# Minibinder variants against a phasin domain-containing protein

The target is a phasin domain-containing protein from Alphaproteobacteria.

Target sequence: MWELMRIGLEMQERMIEAQSKGLDVARSMMDAAEKQGDVARSALDMGEAMNRAGKAQADLFDRWINFWSGRL

Starting binder sequence: HNETLEEKIKRLAKELVAAGKEIYSFADSAIKGTKQMVKDIEAAGGVSEKVKKQLREIKEAIKELEKELIKFDKNIKKLEKI

The two are predicted to dock like this:
Amino acid sequence: MWELMRIGLEMQERMIEAQSKGLDVARSMMDAAEKQGDVARSALDMGEAMNRAGKAQADLFDRWINFWSGRL
Amino acid sequence: HNETLEEKIKRLAKELVAAGKEIYSFADSAIKGTKQMVKDIEAAGGVSEKVKKQLREIKEAIKELEKELIKFDKNIKKLEKI
Repeated sequence: MWELMRIGLEMQERMIEAQSKGLDVARSMMDAAEKQGDVARSALDMGEAMNRAGKAQADLFDRWINFWSGRL
Repeated sequence: HNETLEEKIKRLAKELVAAGKEIYSFADSAIKGTKQMVKDIEAAGGVSEKVKKQLREIKEAIKELEKELIKFDKNIKKLEKI
């Protein structure tokens, strides 16, 4: 129980860190590519994909942690 | 010498691909680990109807994350062409 919850929280923290870094890079790339619309759109699309994947993973971990922590 | 705008964009694209691959790897590991845990719980048997409902919801969340990873990989490949 404790080991599984600890491992899951560490993985979620690392996921959040990778997303934060990726969103910062995507923002910088969109700014740099202001006059290159296709390039800026690719960076925007990736930032949106990072948000969607992150939300889907957070939802999965939420359901998993509640399952174990609630002893349901 | 300072980096040109084109060099900066290509560097940022490479950094974005690297961050994306890390995200993909963490999500893929979560999917595989969760699938194994669900399998183990179901094999042990004796689960209540409330637990069965929760396991179905976890399986649906896995499917949604798998769908997002497929789309995510397409975005990684698009960035690699920059």

All structures and rankings here are computed predictions, and none has been measured.

1. L79K ranks far below the starting design, which serves as the template. L79, on the binder's second helix, rests against target M29, S42 and M46, while the mutant yields no reliable pose. Placing a charge beside two methionines is the likely cost.

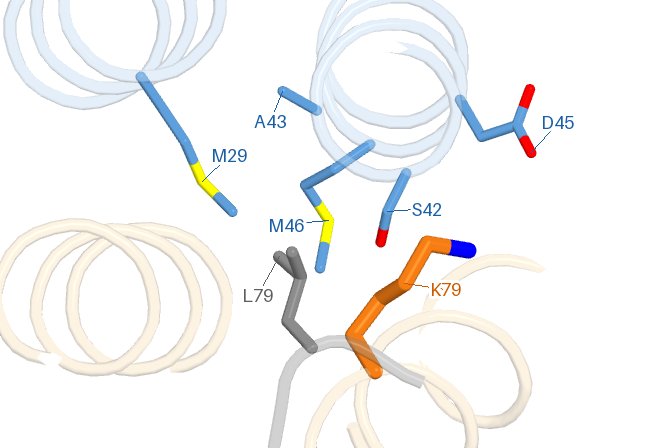
L79K near target M29, S42 and M46, with the old side chain gray, the new one orange and target residues blue. Dashes in these pictures mark polar contacts in a single prediction; the discussion ignores those that don't recur across predictions.

2. F72W also ranks far lower than the template. F72, on the same binder helix, meets target M46, A49 and M50. With tryptophan the binder cannot be placed with confidence, perhaps because the double ring overfills this nonpolar patch.

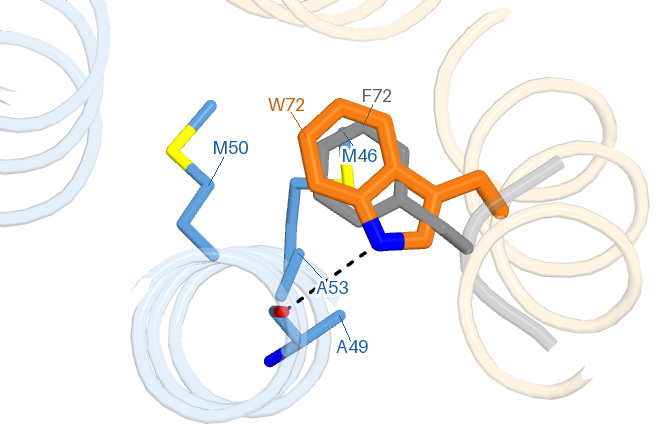
F72W with target M46, A49, M50 and A53.

3. With L16W, the design ranks much lower. L16 reaches from the binder's first helix to target G22, V25, A26, A43, M46 and M50. The mutant has no dependable pose, suggesting that such an enclosed site cannot take an indole.

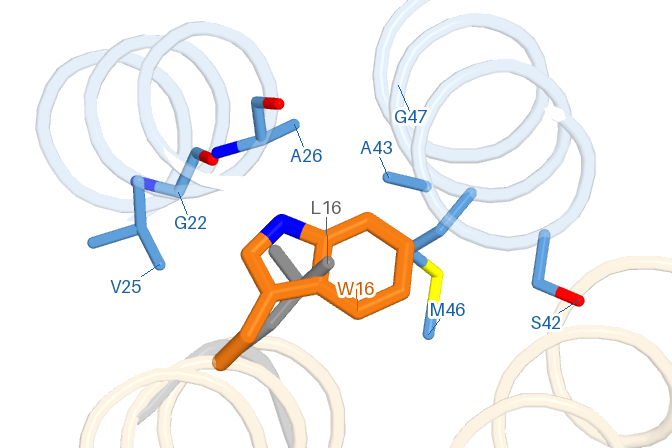
L16W laid onto the template's pose, among target V25, A26, A43 and M46.

4. L65W ranks lower. On the second helix, tryptophan keeps the leucine's contacts with target A56 and Q57 and adds L60, but binder A61 and I62 both lose L60. The larger side chain seems to gain its contact at its neighbours' expense.

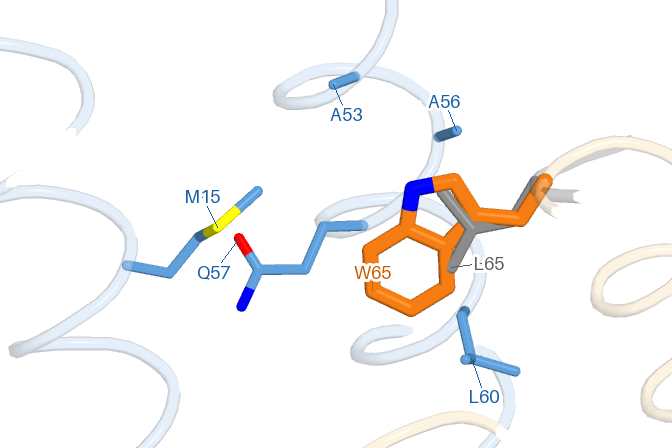
L65W beside target A56, Q57 and L60.

5. The L16M mutant ranks far lower. The leucine's seat among target V25, A26, M46 and M50 gives way to an uncertain pose. Methionine is also nonpolar and similar in size, so leucine's branched shape may matter as much as its volume.

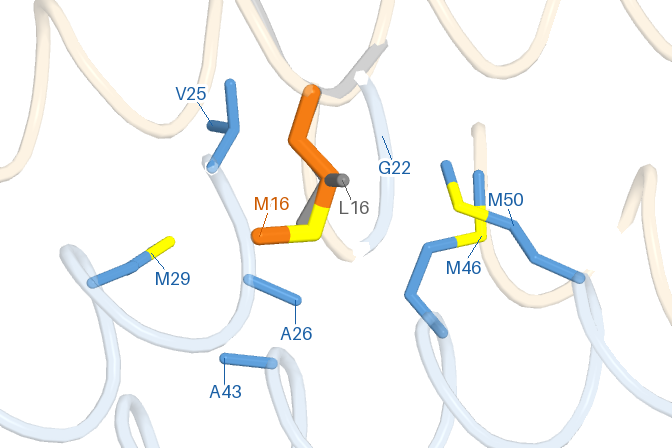
L16M among target V25, A26, M46 and M50.

6. I9K drops far down the ranking. I9, early in the binder's first helix, lies against target A32 and A33, whereas lysine instead forms a hydrogen bond to target Q36. Binder E22 gains target A18, but binder N75 and I82 lose target D45 and V39, respectively. The polar bond appears a poor exchange for covering the alanines.

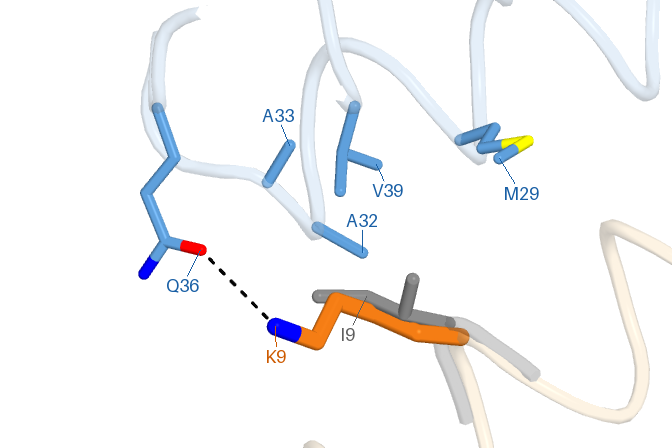
I9K with target A32, A33 and Q36.

7. A61L ranks far lower. The alanine, on the second helix, touches target L60, and leucine extends this to D59 and R63. These added contacts do not explain the fall, although crowding beside charged residues is a possibility.

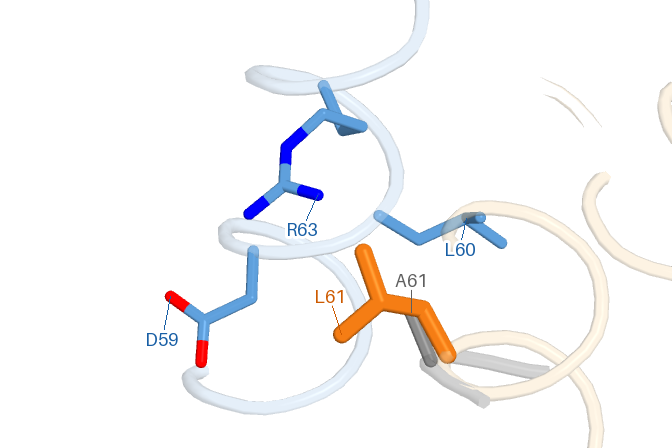
A61L next to target D59, L60 and R63.

8. F72Y lands far below the template. The pose shifts: tyrosine leaves target M46, A49 and M50 for M11, R14 and M15 and hydrogen bonds to Q57, while binder L16 loses target A43. The original nonpolar patch probably offers the added hydroxyl neither room nor a partner.

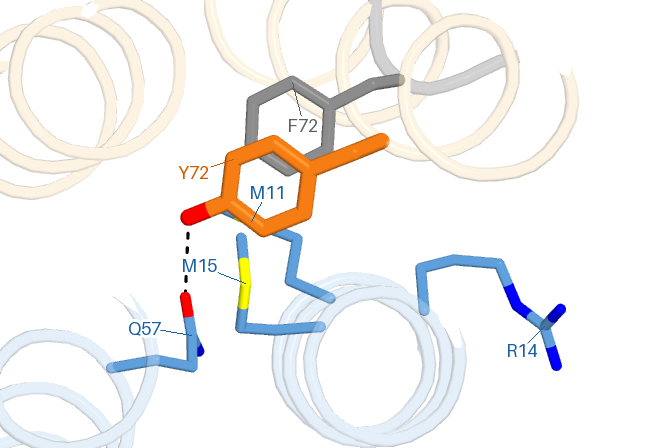
F72Y with target M11, R14, M15 and Q57, the old binder laid onto the new pose.

9. L12Y ranks about level with the template and is not kept. On the first helix, tyrosine retains the leucine's contacts with target V25, S28 and M29 and picks up A32, which binder K8 loses. The position apparently has room for a ring but gains little from one.

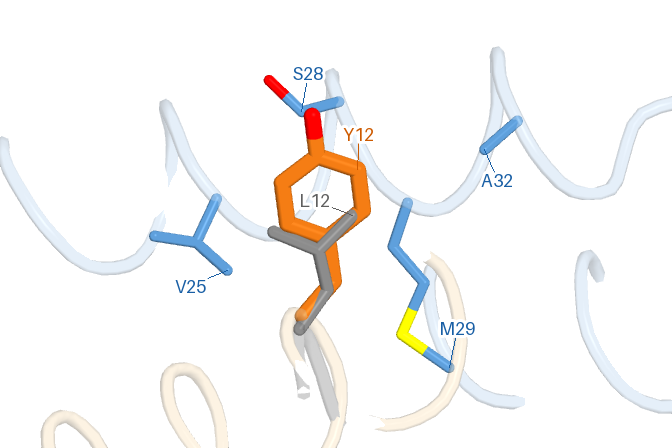
L12Y against target V25, S28, M29 and A32.

10. V38K ranks much lower. V38, late in the binder's first helix, has no consistent contact with the target, yet lysine leaves the pose uncertain. No lost contact at this position accounts for the result.

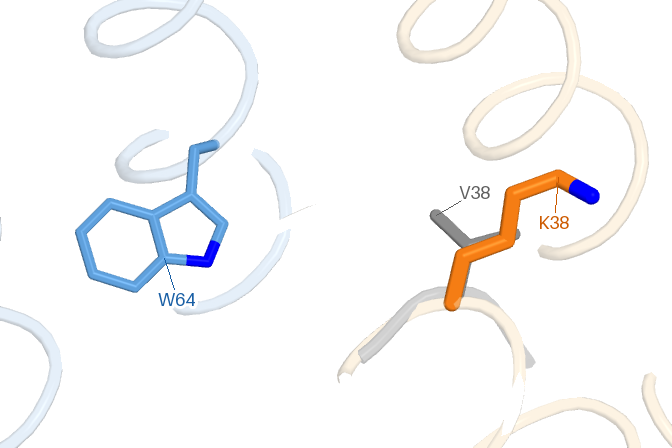
V38K near target W64.

11. F72L ranks higher and becomes the template. Leucine holds the same target residues as phenylalanine, M46, A49 and M50. Elsewhere, binder E22 gains target A18, and binder K71 comes near the like charge of target R52. Taken with the tryptophan and tyrosine mutants, this suggests the patch prefers a compact nonpolar side chain.

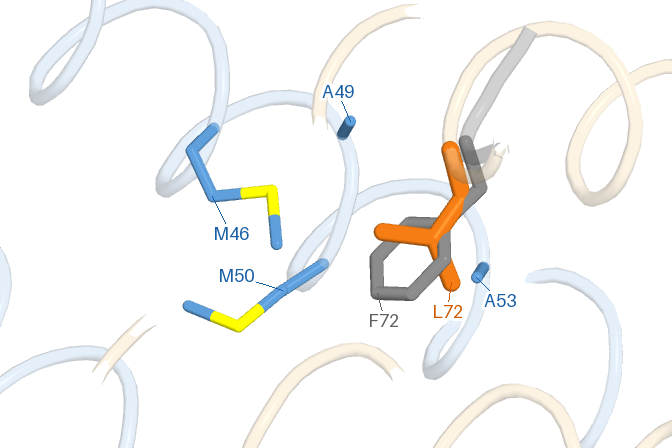
F72L with target M46, A49, M50 and A53.

12. L16Y ranks far below the new template. Where leucine nestles among target V25, A26, A43 and M46, tyrosine gives no trustworthy pose. As with tryptophan and methionine, a site closely matched to leucine's shape would explain it.

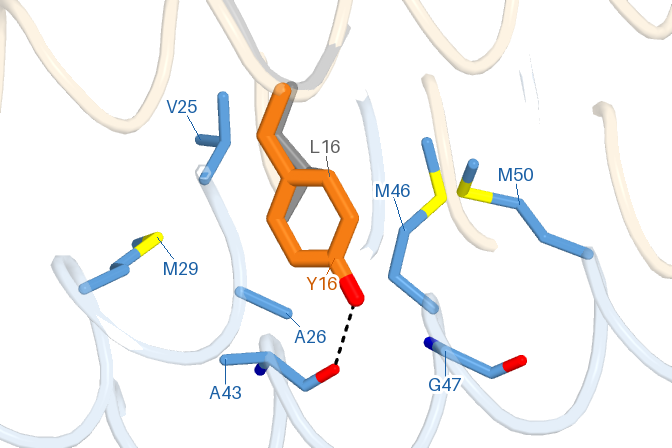
L16Y among target V25, A26, A43 and M46.

13. For I9Q, the rank is far lower. Glutamine trades the isoleucine's packing against target A32 and A33 for hydrogen bonds to the backbone of A32 and to Q36. Since a neutral polar residue suffers as lysine does, lost nonpolar contact is a likelier cause than charge alone.

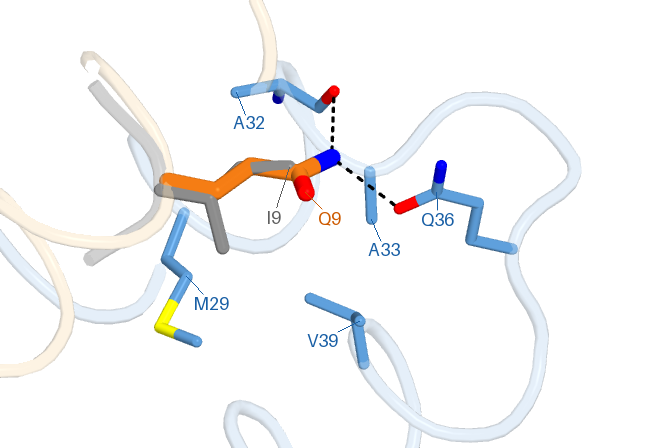
I9Q beside target A32, A33 and Q36.

14. L55Y ranks higher and joins F72L in the template. On the second helix, tyrosine lies against target F67, as leucine does. Binder E22 gains a salt bridge to target K21, while binder V51 loses its hold on target F67. Pairing two aromatic rings may help, though the contacts do not settle the cause.

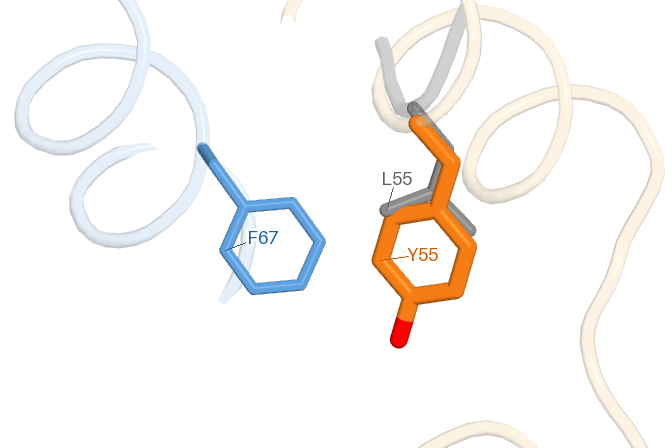
L55Y and target F67.

15. The F26I mutant ranks much lower. F26, midway along the binder's first helix, covers target R14, M15 and A18. With isoleucine the binder adopts a different pose, in which this residue meets target A49. A broad, flat ring may be needed to keep the helix in register.

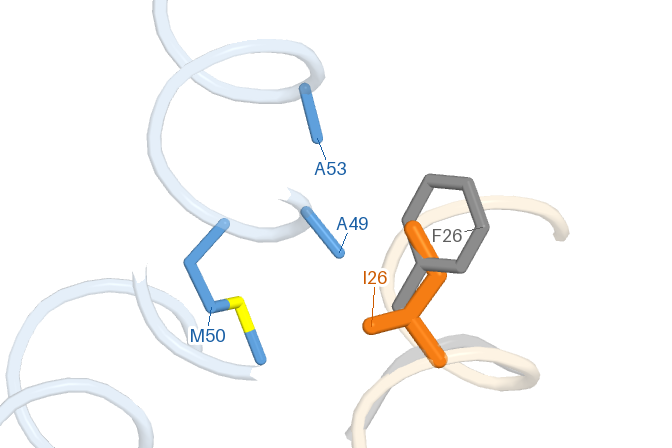
F26I with target A49, M50 and A53, the old binder laid onto the new pose.

16. V51E ranks above the template and is carried forward. The valine, near the start of the second helix, only grazes target F67 and R71, while glutamate lies against both and forms a salt bridge with R71. Binder T34 gains target L60 and binder I41 gains target W64 and W68, though binder L16 loses target G22. The charge pair plausibly draws this end of the interface together.

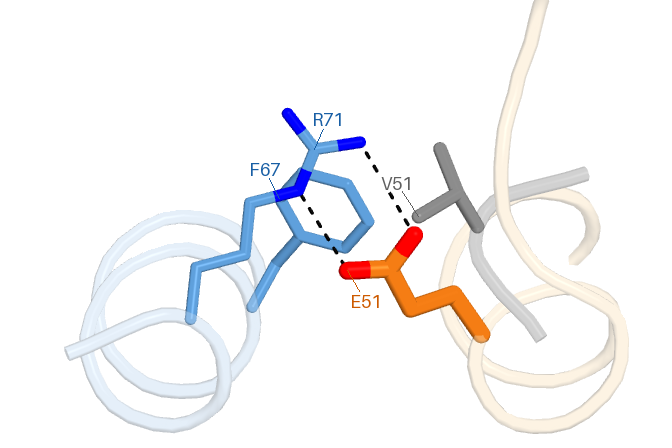
V51E with target F67 and R71.

17. F26W leaves the rank about unchanged, and the template stays. Tryptophan keeps target R14 but exchanges M15 and A18 for M11, and binder M37 loses target L4. Set beside the isoleucine mutant, this suggests that having an aromatic ring matters more than its exact size.

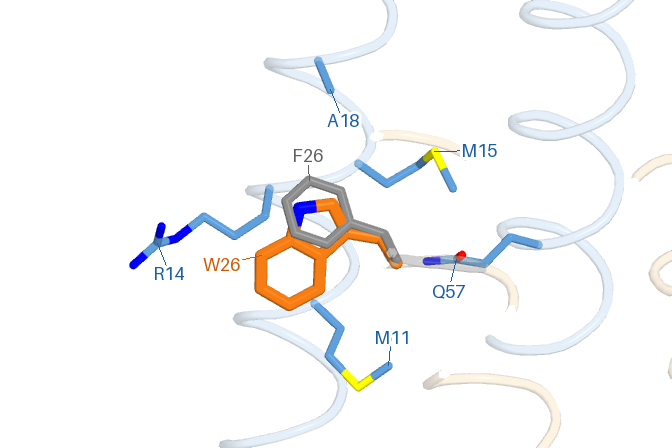
F26W near target M11, R14, M15 and A18.

The best design carries the mutations L55Y+V51E+F72L. It ranks far higher than the start, and its interface is predicted with confidence.

Final binder sequence: HNETLEEKIKRLAKELVAAGKEIYSFADSAIKGTKQMVKDIEAAGGVSEKEKKQYREIKEAIKELEKELIKLDKNIKKLEKI

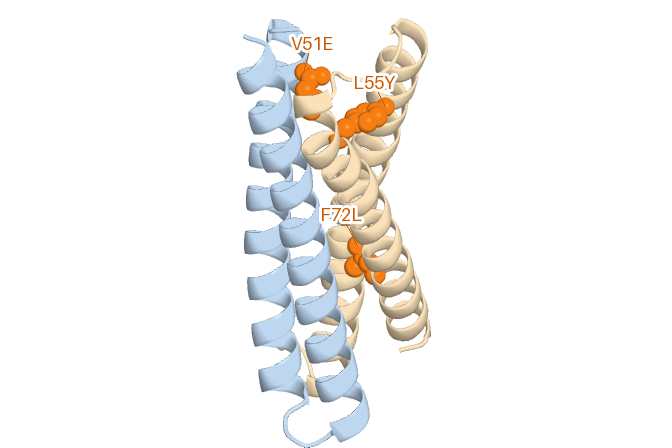
The final complex, with the target pale blue, the binder pale orange and the side chains of V51E, L55Y and F72L as orange spheres.

Against this target, the predictions favor a long nonpolar face, spread over both binder helices, whose central side chains fit closely. Leucines at binder positions 16, 72 and 79 cover the methionine-rich surface around target M29, M46 and M50. Position 9 does best with a nonpolar side chain over target A32 and A33, and position 26 with an aromatic ring beside target R14. Position 12 accepts leucine or tyrosine. Tyrosine is favored at 55, although its contact with target F67 is no longer a steady one in the final model, where binder I41 and I58 both lie against target W64 and F67.

Charge is favored where it meets an opposite partner, as with binder E51 and target R71. Binder E57, E68 and K78 also form modelled salt bridges, to target R63, R52 and D45 respectively, though no mutant tests them. The predictions argue against polar residues at binder position 9, lysine at 38 or 79, isoleucine at 26, larger side chains at 61, 65 or 72, and replacing L16, even with methionine.